The target was a PemK/MazF family toxin of a type II toxin-antitoxin system from Pseudomonadota.

Target sequence: MICDRFDVVAVPFPVGAVTPTGRRPALALTTRTLNLAQGHTVFAMITSAETAGWATDITVADLGAAGLPAPSVVRLKLFTLDNAVPLGRLGTLAKKDAKAVRRALREALGEDD

Starting antibody Fv, numbered sequentially along each chain: VH: QVQLVQSGAEVKKPGASVKVSCKASGYTFTRYFTHWVRQAPGQGLEWMGETMTFLDRTTYNEKFKGKATMTRDTSTSTAYMELSSLRSEDTAVYYCTIDFFYTFGKKYWGQGTLVTVSS VL: DIVMTQTPLSLSVTPGQPASISCRSSQSLLEEYDFYFFEWYLQKPGQSPKLLIYKASNRASGVPDRFSGSGSGTDFTLKISRVEAEDVGVYYCFQGIFEPATFGQGTKLEIK

A model of the two together, with the target as the first chain:
């Protein structure tokens, strides 16, 4: 499937296993135009807010819009998948959550240089 | 509290079909994974497949392709597994179990359904 | 298919004594994104299986701290620091990384 930026999708996990049976939500970070042109999409991990951990985790405020089952964070643990791999769309980040993720990405990637 | 209640025990003749149901209750979230696990009399556990209830996608253990058909009804929070062309070696307890995204420490099991296939 | 081999297949333990169950996979299980999809289950007589350990080393909710899991790659271990009567049943290891997901053959734990 071709993701739009900030789509929340179900992906097989772990990534890179020969025949993965796990499933996880992930957040598409790259634009539809890039994803289509390159055949691949860059994602951030989505995980439980109960697994406290990374200082840069972004809390998802609107779980309903994202299609998420429980308190969740976007973690800046990034990975790339072939567009054939995602299993289906769960939702899309609400505007407020999208702004928070964009701010975190800008800071992490040093775009002010 | 989440509960999985399975349909009652079945006695079938060879060549028949059976449809086992698994109803989830005590939980309002509809986005979960249903797995089916077989346990033949006196034997261990065997994974048969899983269904993503919100995307209507099913992954079968190759051993059970053509034997088992897994479906669901999200409006009643009920999963189904149909076994076709029953043989005596299909006699077993069939469990349903559910889990959710990244809630690895929370997994719920049904009580099991005994299917007996005898002439 | 990944074969999960448990040892021992049967274990008789005096109450209060430790117990250890090993599980070996026929090929290395991958560690990805900070976890293994490796679990331990207990099936008490006449009951459905219940999750004890997830991600190789994390106790499930309500599981006493006398249970611990460890291991990586091909070798995993469940330990019970002090066996109690309520621990009787069959223990299964499980991998969910490679399709099809597979269980070990089970280890029956009894009280002496």
């Amino acid at each position: 499937m071709i993701c739009d930026r900030f789509d929340v999708v179900a992906v097989p996990f772990p990534v890179g296993a020969v025949t993965p049976t796990g499933r996880r939500p992930a957040l598409a970070l790259t634009t539809r135009t890039l994803n289509l042109a390159q055949g691949h999409t860059v994602f951030a991990m989505i995980t439980s807010a109960e697994t406290a951990g990374w200082a840069t985790d972004i809390t998802v405020a609107d779980l309903g819009a994202a299609g998420l089952p429980a308190p969740s964070v976007v973690r800046l643990k990034l990975f790339t998948l072939d567009n054939a791999v995602p299993l289906g769309r769960l939702g899309t980040l609400a505007k407020k959550d999208a702004k928070a993720v964009r701010r975190a990405l800008r800071e992490a990637l040093g775009e002010d240089d | 509290q989440v509960q999985l209640v399975q349909s009652g025990a079945e006695v079938k003749k060879p060549g028949a079909s059976v449809k086992v149901s698994c109803k989830a209750s005590g939980y309002t979230f509809t986005r979960y994974f249903t797995h089916w696990v077989r346990q033949a009399p006196g034997q261990g556990l065997e994974w048969m497949g899983e269904t993503m209830t919100f995307l209507d996608r099913t992954t079968y253990n190759e051993k059970f392709k053509g034997k088992a058909t897994m479906t669901r009804d999200t409006s009643t929070s009920t999963a189904y597994m149909e076994l076709s062309s029953l043989r005596s070696e299909d006699t077993a307890v069939y469990y349903c179990t559910i889990d959710f995204f990244y809630t690895f420490g929370k997994k719920y099991w049904g009580q099991g359904t005994l299917v007996t296939v005898s002439s | 298919d990944i074969v999960m081999t448990q040892t021992p297949l049967s274990l008789s333990v005096t109450p209060g004594q430790p117990a250890s169950i090993s599980c070996r996979s026929s090929q290395s299980l991958l560690e990805e994104y900070d976890f293994y999809f490796f679990e331990w289950y207990l099936q008490k007589p006449g009951q459905s299986p219940k999750l004890l350990i997830y991600k190789a080393s994390n106790r499930a909710s309500g599981v006493p701290d006398r249970f611990s899991g460890s291991g990586s790659g091909t070798d995993f271990t469940l330990k019970i620091s002090r066996v109690e009567a309520e621990d009787v049943g069959v223990y299964y290891c499980f991998q969910g990384i490679f399709e099809p997901a597979t269980f070990g053959q089970g280890t029956k734990l009894e009280i002496k």

Every structure and every effect on binding described here came from computational prediction, not measurement.

## Step 1: The heavy-chain CDR3 tip

Heavy-chain F101Y+Y102M changed two neighboring rings. F101 had rested on target A10, R23, R24, P25 and L90, while Y102 touched P25, T47, S48 and P69 and hydrogen-bonded to S72. Against the starting template, the predicted outcome was a large loss. No reliable pose emerged, perhaps because the added hydroxyl or the missing ring disturbed a central anchor.

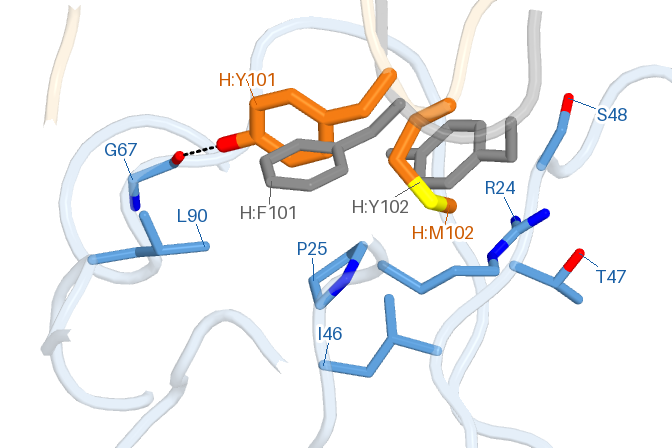
Heavy-chain F101Y+Y102M near target R24, P25, T47 and L90, with old side chains gray, new ones orange and target residues blue. The close-ups each come from a single predicted structure, whose polar contacts are dashed; a bond that most other predictions lack is treated as absent in the text.

## Step 2: Three loops

Heavy-chain T103I came with light-chain Y33L+I97M. T103 had no lasting contact, Y33 lay against target F13, V15, M45 and K77, and I97 met P14 and T21. Put simply, the model had this binder sticking more tightly, and it became the template. The pose shifted: I103 took over target P25 and T47, heavy-chain F100 and F104 joined the interface, and L33 and M97 kept most earlier contacts. Broader hydrophobic coverage by heavy-chain CDR3 plausibly helped.

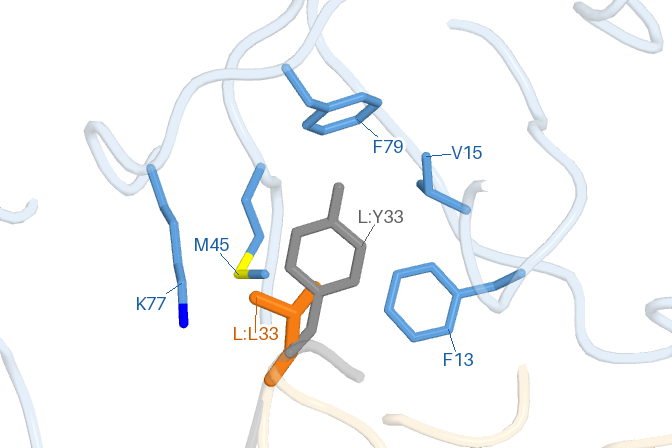
Light-chain Y33L beside target F13, V15, M45 and K77.

## Step 3: Two tyrosines and a glycine

Heavy-chain Y32F accompanied light-chain Y54H+G96K. Y32 had grazed target G67 and P69, Y54 grazed target E50, and G96 made backbone hydrogen bonds with T21 and G22. As a result of these substitutions, predicted affinity decreased, and the template stayed. The pose moved, both glancing contacts vanished, and K96 lost the G22 bond, suggesting that this close backbone approach suited glycine.

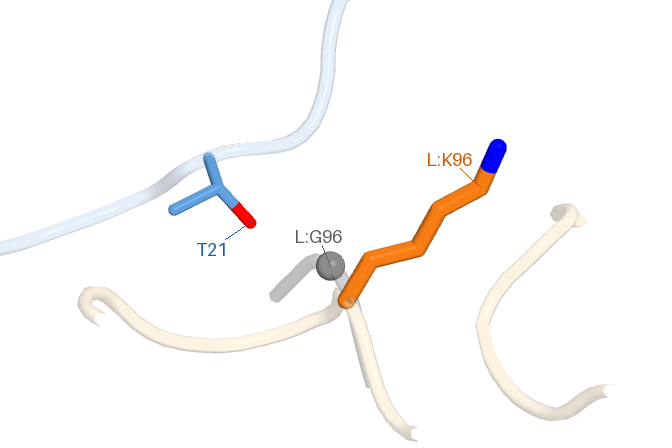
Light-chain G96K beside target T21.

## Step 4: Two shorter side chains

Heavy-chain F33V was paired with light-chain E31D. F33 had covered target R23 and L87, and E31 touched F13. Swapping them in left a much weaker predicted binder, which was dropped. D31 still reached target F13, but V33 held nothing steadily, so the missing ring against the arginine was the likelier cause.

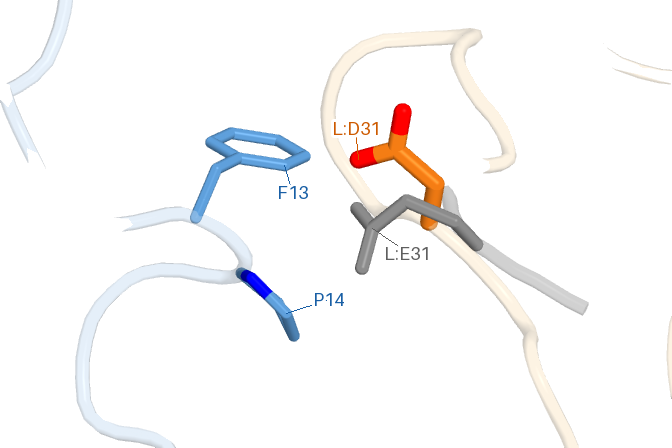
Light-chain E31D beside target F13 and P14.

## Step 5: The partner of target R23

Heavy-chain E50D came with light-chain Y36I. E50 had formed a salt bridge with target R23, and Y36 had no steady partner. Following the change, predicted binding was enhanced, and both were carried forward. D50 kept the bridge, and I36 stayed off the target. Heavy-chain Y102 gained a hydrogen bond to target R24 and light-chain E32 a salt bridge to K77, although light-chain L33 lost its packing. Any benefit was probably indirect.

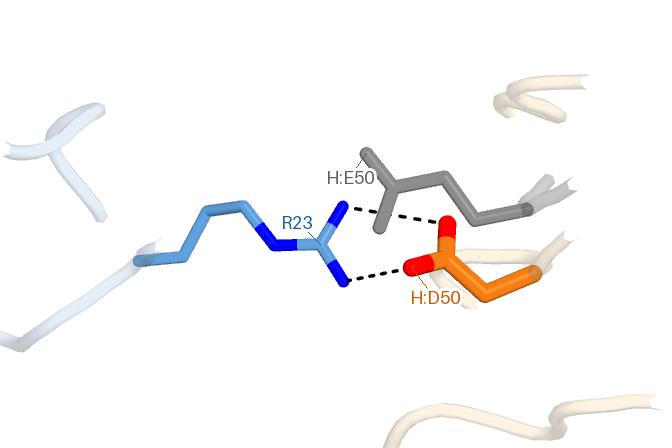
Heavy-chain E50D beside target R23.

## Step 6: Around light-chain CDR1

Light-chain L30H+D34I+Y54G replaced a leucine on target F13, a tyrosine skimming target E50, and an aspartate that hydrogen-bonded to R24 and T47 and paired with R75. The combination severely weakened predicted binding and was discarded. The model could not place the antibody with confidence. Removing an acid from such basic surroundings was a plausible cause, though not an isolated one.

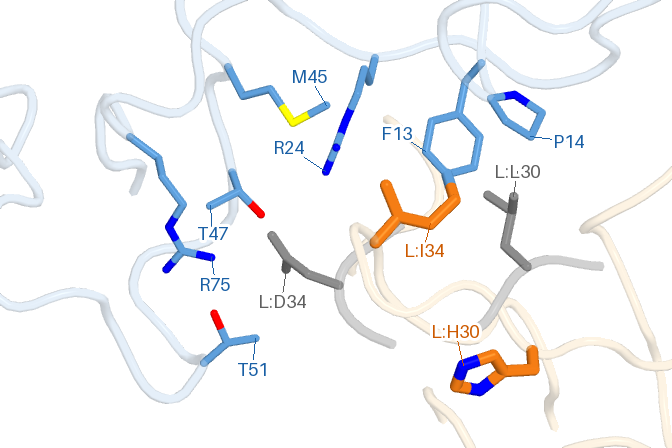
Light-chain L30H+D34I near target F13, R24, T47 and R75.

## Step 7: Light-chain CDR3

Light-chain F98L+E99M altered a ring on target P14 and A17 and a glutamate against T19 and T21. Compared with the template, the computed outcome was a loss, so neither was kept. M99 preserved the glutamate's contacts, including its backbone bond to T19, whereas L98 only brushed T19 and T21. Leucine apparently could not replace a flat ring against the proline.

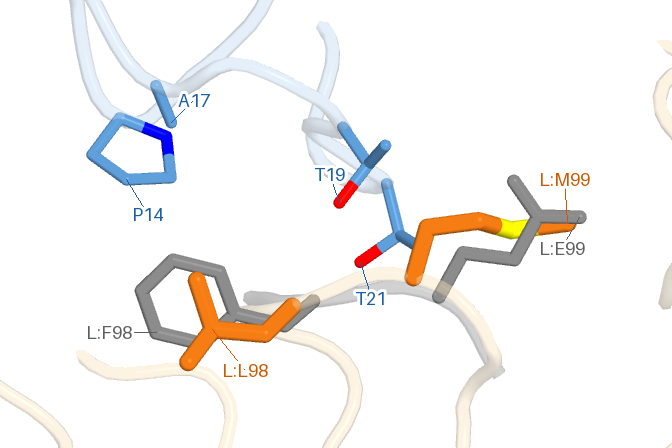
Light-chain F98L+E99M along target P14, A17, T19 and T21.

## Step 8: Near the target arginines

Heavy-chain M52Q+Y102D joined light-chain E99L. M52 had leaned on target R23 and L87, Y102 lay on G22 and R23 and bonded to R24, and E99 met T19 and T21. This binder was predicted to stick far less tightly and was set aside. D102 formed a salt bridge with target R24, but the ring's packing was gone, Q52 barely reached its partners, and L99 lost T21. Charge pairing seemingly could not make up for lost packing.

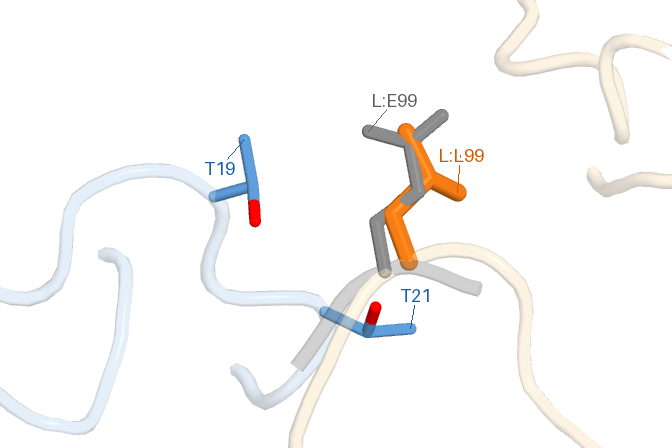
Light-chain E99L beside target T19 and T21.

## Step 9: Two light-chain phenylalanines

Light-chain F35S+F94Y changed one ring spanning target F13, R24, M45 and K77 and another with no stable contact. Predicted affinity increased, giving a new template. S35 hydrogen-bonded to target R24, as did the backbone of light-chain L33, while Y94 remained uninvolved. A small polar residue may have let the loop settle around the arginine.

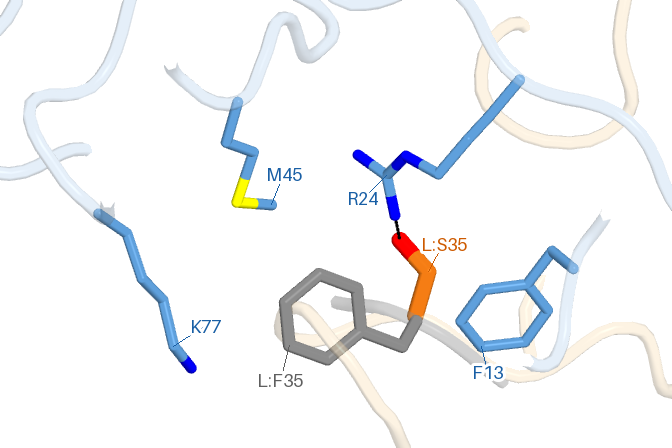
Light-chain F35S among target F13, R24, M45 and K77.

## Step 10: Rings on prolines

Heavy-chain F100L came with light-chain F98M. F100 had sat on target P69, and F98 on P14 and A17. The swap left a far weaker binder in the prediction, and the template stood. Both replacements kept those partners, so their contacts did not explain the size of the drop, although light-chain E32, L33 and M97 each lost some packing.

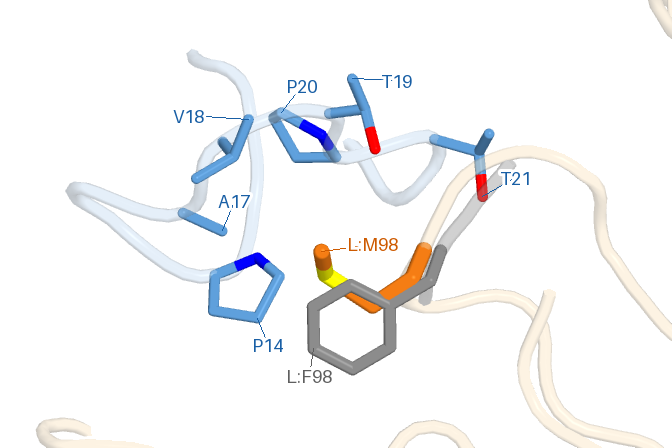
Light-chain F98M beside target P14 and A17.

## Step 11: Along the target's F13–G22 loop

In light-chain E31D+F37H+E99A, E31 had no steady contact by then, F37 touched target G22, and E99 bonded backbone to backbone with T19. Predicted binding was enhanced, and this became the template. D31 reached target F13, H37 kept G22, and A99 moved its backbone bond to V18 while packing on V18 and P20. Heavy-chain H35 and W47 also closed on P20, so alanine may have made room for the proline between the chains. E31D had also featured in step 4, which strengthened the suspicion of F33V there.

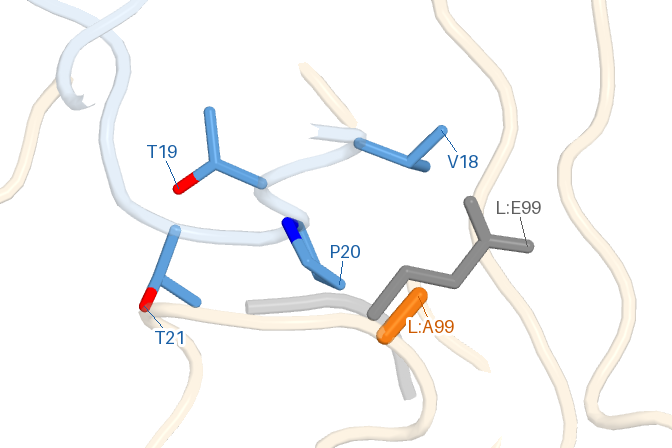
Light-chain E99A beside target V18, T19, P20 and T21.

## Step 12: An acid and two rings

Heavy-chain D50I+F104R accompanied light-chain F98I. D50 had touched target P20 and paired with R23, F104 covered P25, S48, P69 and A70, and F98 lay on P14 and A17. The set sharply weakened predicted binding and was not kept. In the shifted pose R104 had no steady partner, and I50 and I98 made only glancing contacts. Losing the salt bridge and both rings probably compounded the damage.

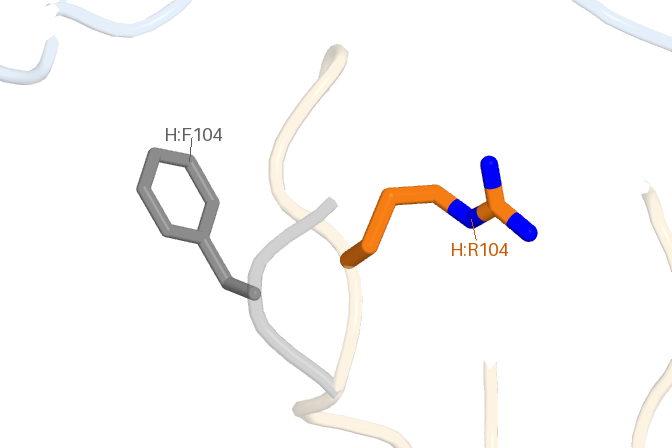
Heavy-chain F104R, with the old binder laid onto the new pose and no target residue near enough to draw.

## Step 13: Near target P69 and F13

Heavy-chain Y32N+F104I came with light-chain D31G. Y32 had touched target P69, F104 the patch around it, and D31 F13. The predicted outcome against the template was a large loss, and all were dropped. The pose changed, and none of the replacements held a contact. Since even isoleucine lost the patch, position 104 seemed to need more than hydrophobicity.

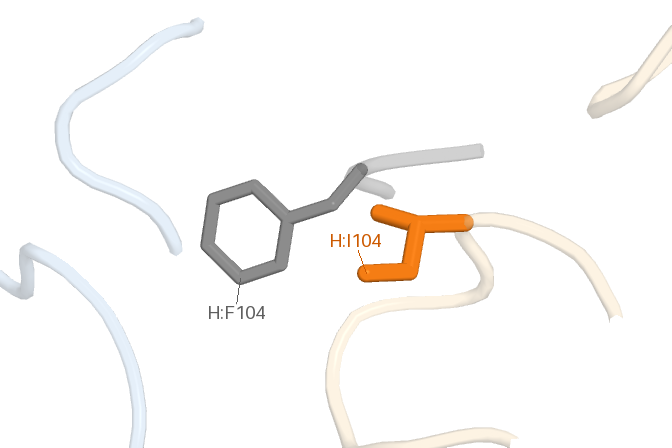
Heavy-chain F104I, with the old binder superposed on the new pose and no target residue within drawing range.

## Step 14: Two acids and a tyrosine

Heavy-chain D50Y+Y102Q joined light-chain E32L. D50 had paired with target R23, Y102 lay along G22 to R24, and E32 touched F13 and P14 and bonded to the V15 backbone. The binder was expected to stick much less tightly, so the template remained. No dependable pose was found, consistent with earlier losses whenever heavy-chain position 50 lost its acid or 102 its ring.

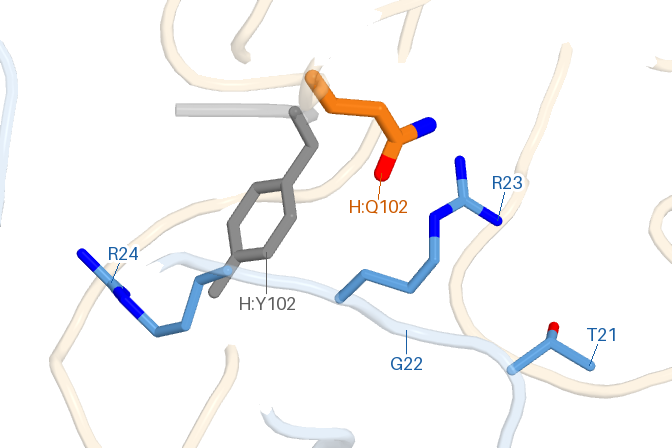
Heavy-chain Y102Q beside target G22, R23 and R24.

## Step 15: A hydroxyl and a shorter acid

Heavy-chain F33Y was paired with light-chain E32D. F33 had rested on target R23, and E32 reached F13, P14 and V15. Computed affinity decreased, and neither was retained. Y33 added a hydrogen bond to target R23, but D32 lost its contacts, probably for lack of reach. Heavy-chain M52 and F54 also left target L87.

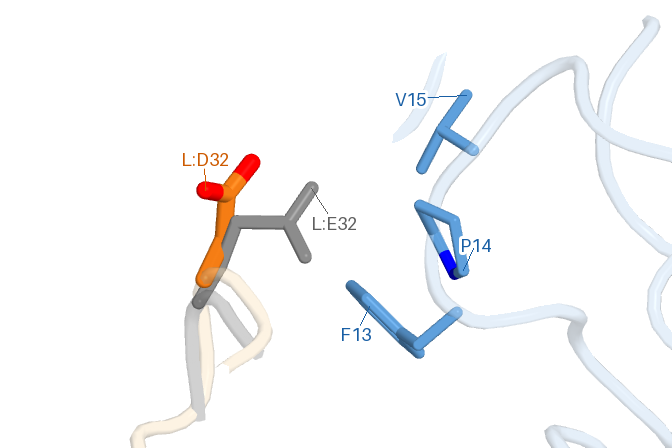
Light-chain E32D near target F13, P14 and V15.

## Step 16: Added bulk

Heavy-chain G105S came with light-chain L33F+A99V. G105 had no regular partner, L33 nestled among target F13, R24, M45 and F79 with a backbone bond to K77, and A99 met V18 and P20. These left a weaker predicted binder and were discarded. S105 stayed clear of the target, while F33 and V99 kept most packing but lost their backbone bonds. Bulk may have pushed both loops out of position.

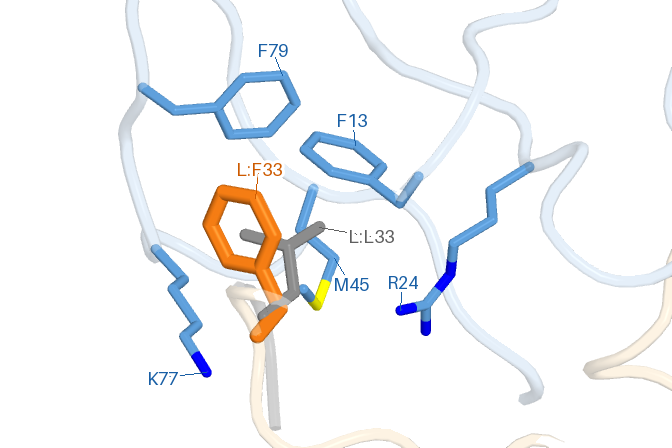
Light-chain L33F among target F13, R24, M45, K77 and F79.

## Step 17: Light-chain CDR1 and CDR2

Light-chain S35K+N58H replaced a serine bonded to target R24 and an asparagine grazing T51. Predicted binding was reduced, and the template was unchanged. H58 still only grazed T51, while K35 lost the hydrogen bond and sat near target R75, making charge repulsion a likely contributor.

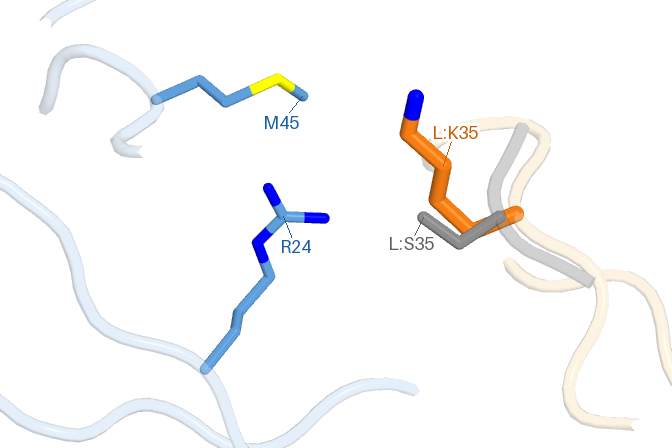
Light-chain S35K beside target R24 and M45.

## What the target wanted

The best design came from step 11, with a confidently modelled interface and far better predicted binding than the start. It carried heavy-chain E50D+T103I and light-chain E31D+Y33L+F35S+Y36I+F37H+F94Y+I97M+E99A.

Final sequence: VH: QVQLVQSGAEVKKPGASVKVSCKASGYTFTRYFTHWVRQAPGQGLEWMGDTMTFLDRTTYNEKFKGKATMTRDTSTSTAYMELSSLRSEDTAVYYCTIDFFYIFGKKYWGQGTLVTVSS VL: DIVMTQTPLSLSVTPGQPASISCRSSQSLLDELDSIHFEWYLQKPGQSPKLLIYKASNRASGVPDRFSGSGSGTDFTLKISRVEAEDVGVYYCYQGMFAPATFGQGTKLEIK

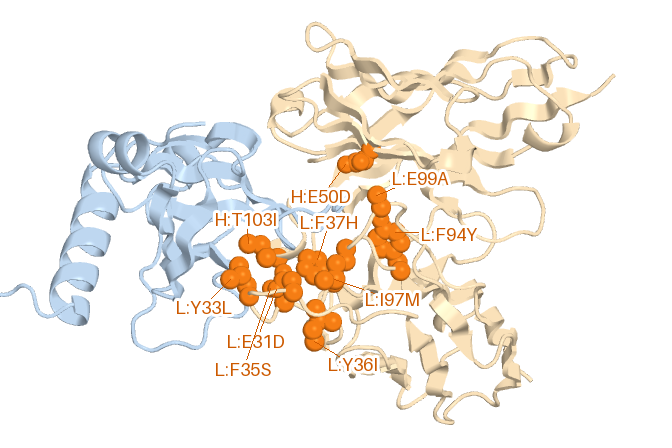
The final complex, with the target pale blue, the binder pale orange and side chains differing from the start as orange spheres.

Substitutions always came in groups, so single-position preferences remained inferences. In the heavy chain, the predictions favored a hydrophobic, largely aromatic CDR3 (F100, F101, Y102, I103, F104) over target R23 to P25 and P69, with F33 and the acid D50 meeting target R23.

In the light chain, they favored E32 for its reach to the target V15 backbone, L33 against F13 and M45, an acid at 34 near the basic residues, and a small polar S35 for R24. Along the target's P14–G22 loop, they favored light-chain G96 for backbone bonding, the ring of F98, and a small A99 beside P20.

They disfavored replacing the central rings, removing the acids at heavy-chain 50 and light-chain 34, adding bulk at light-chain 33, 96 or 99, and placing a positive charge near target R75.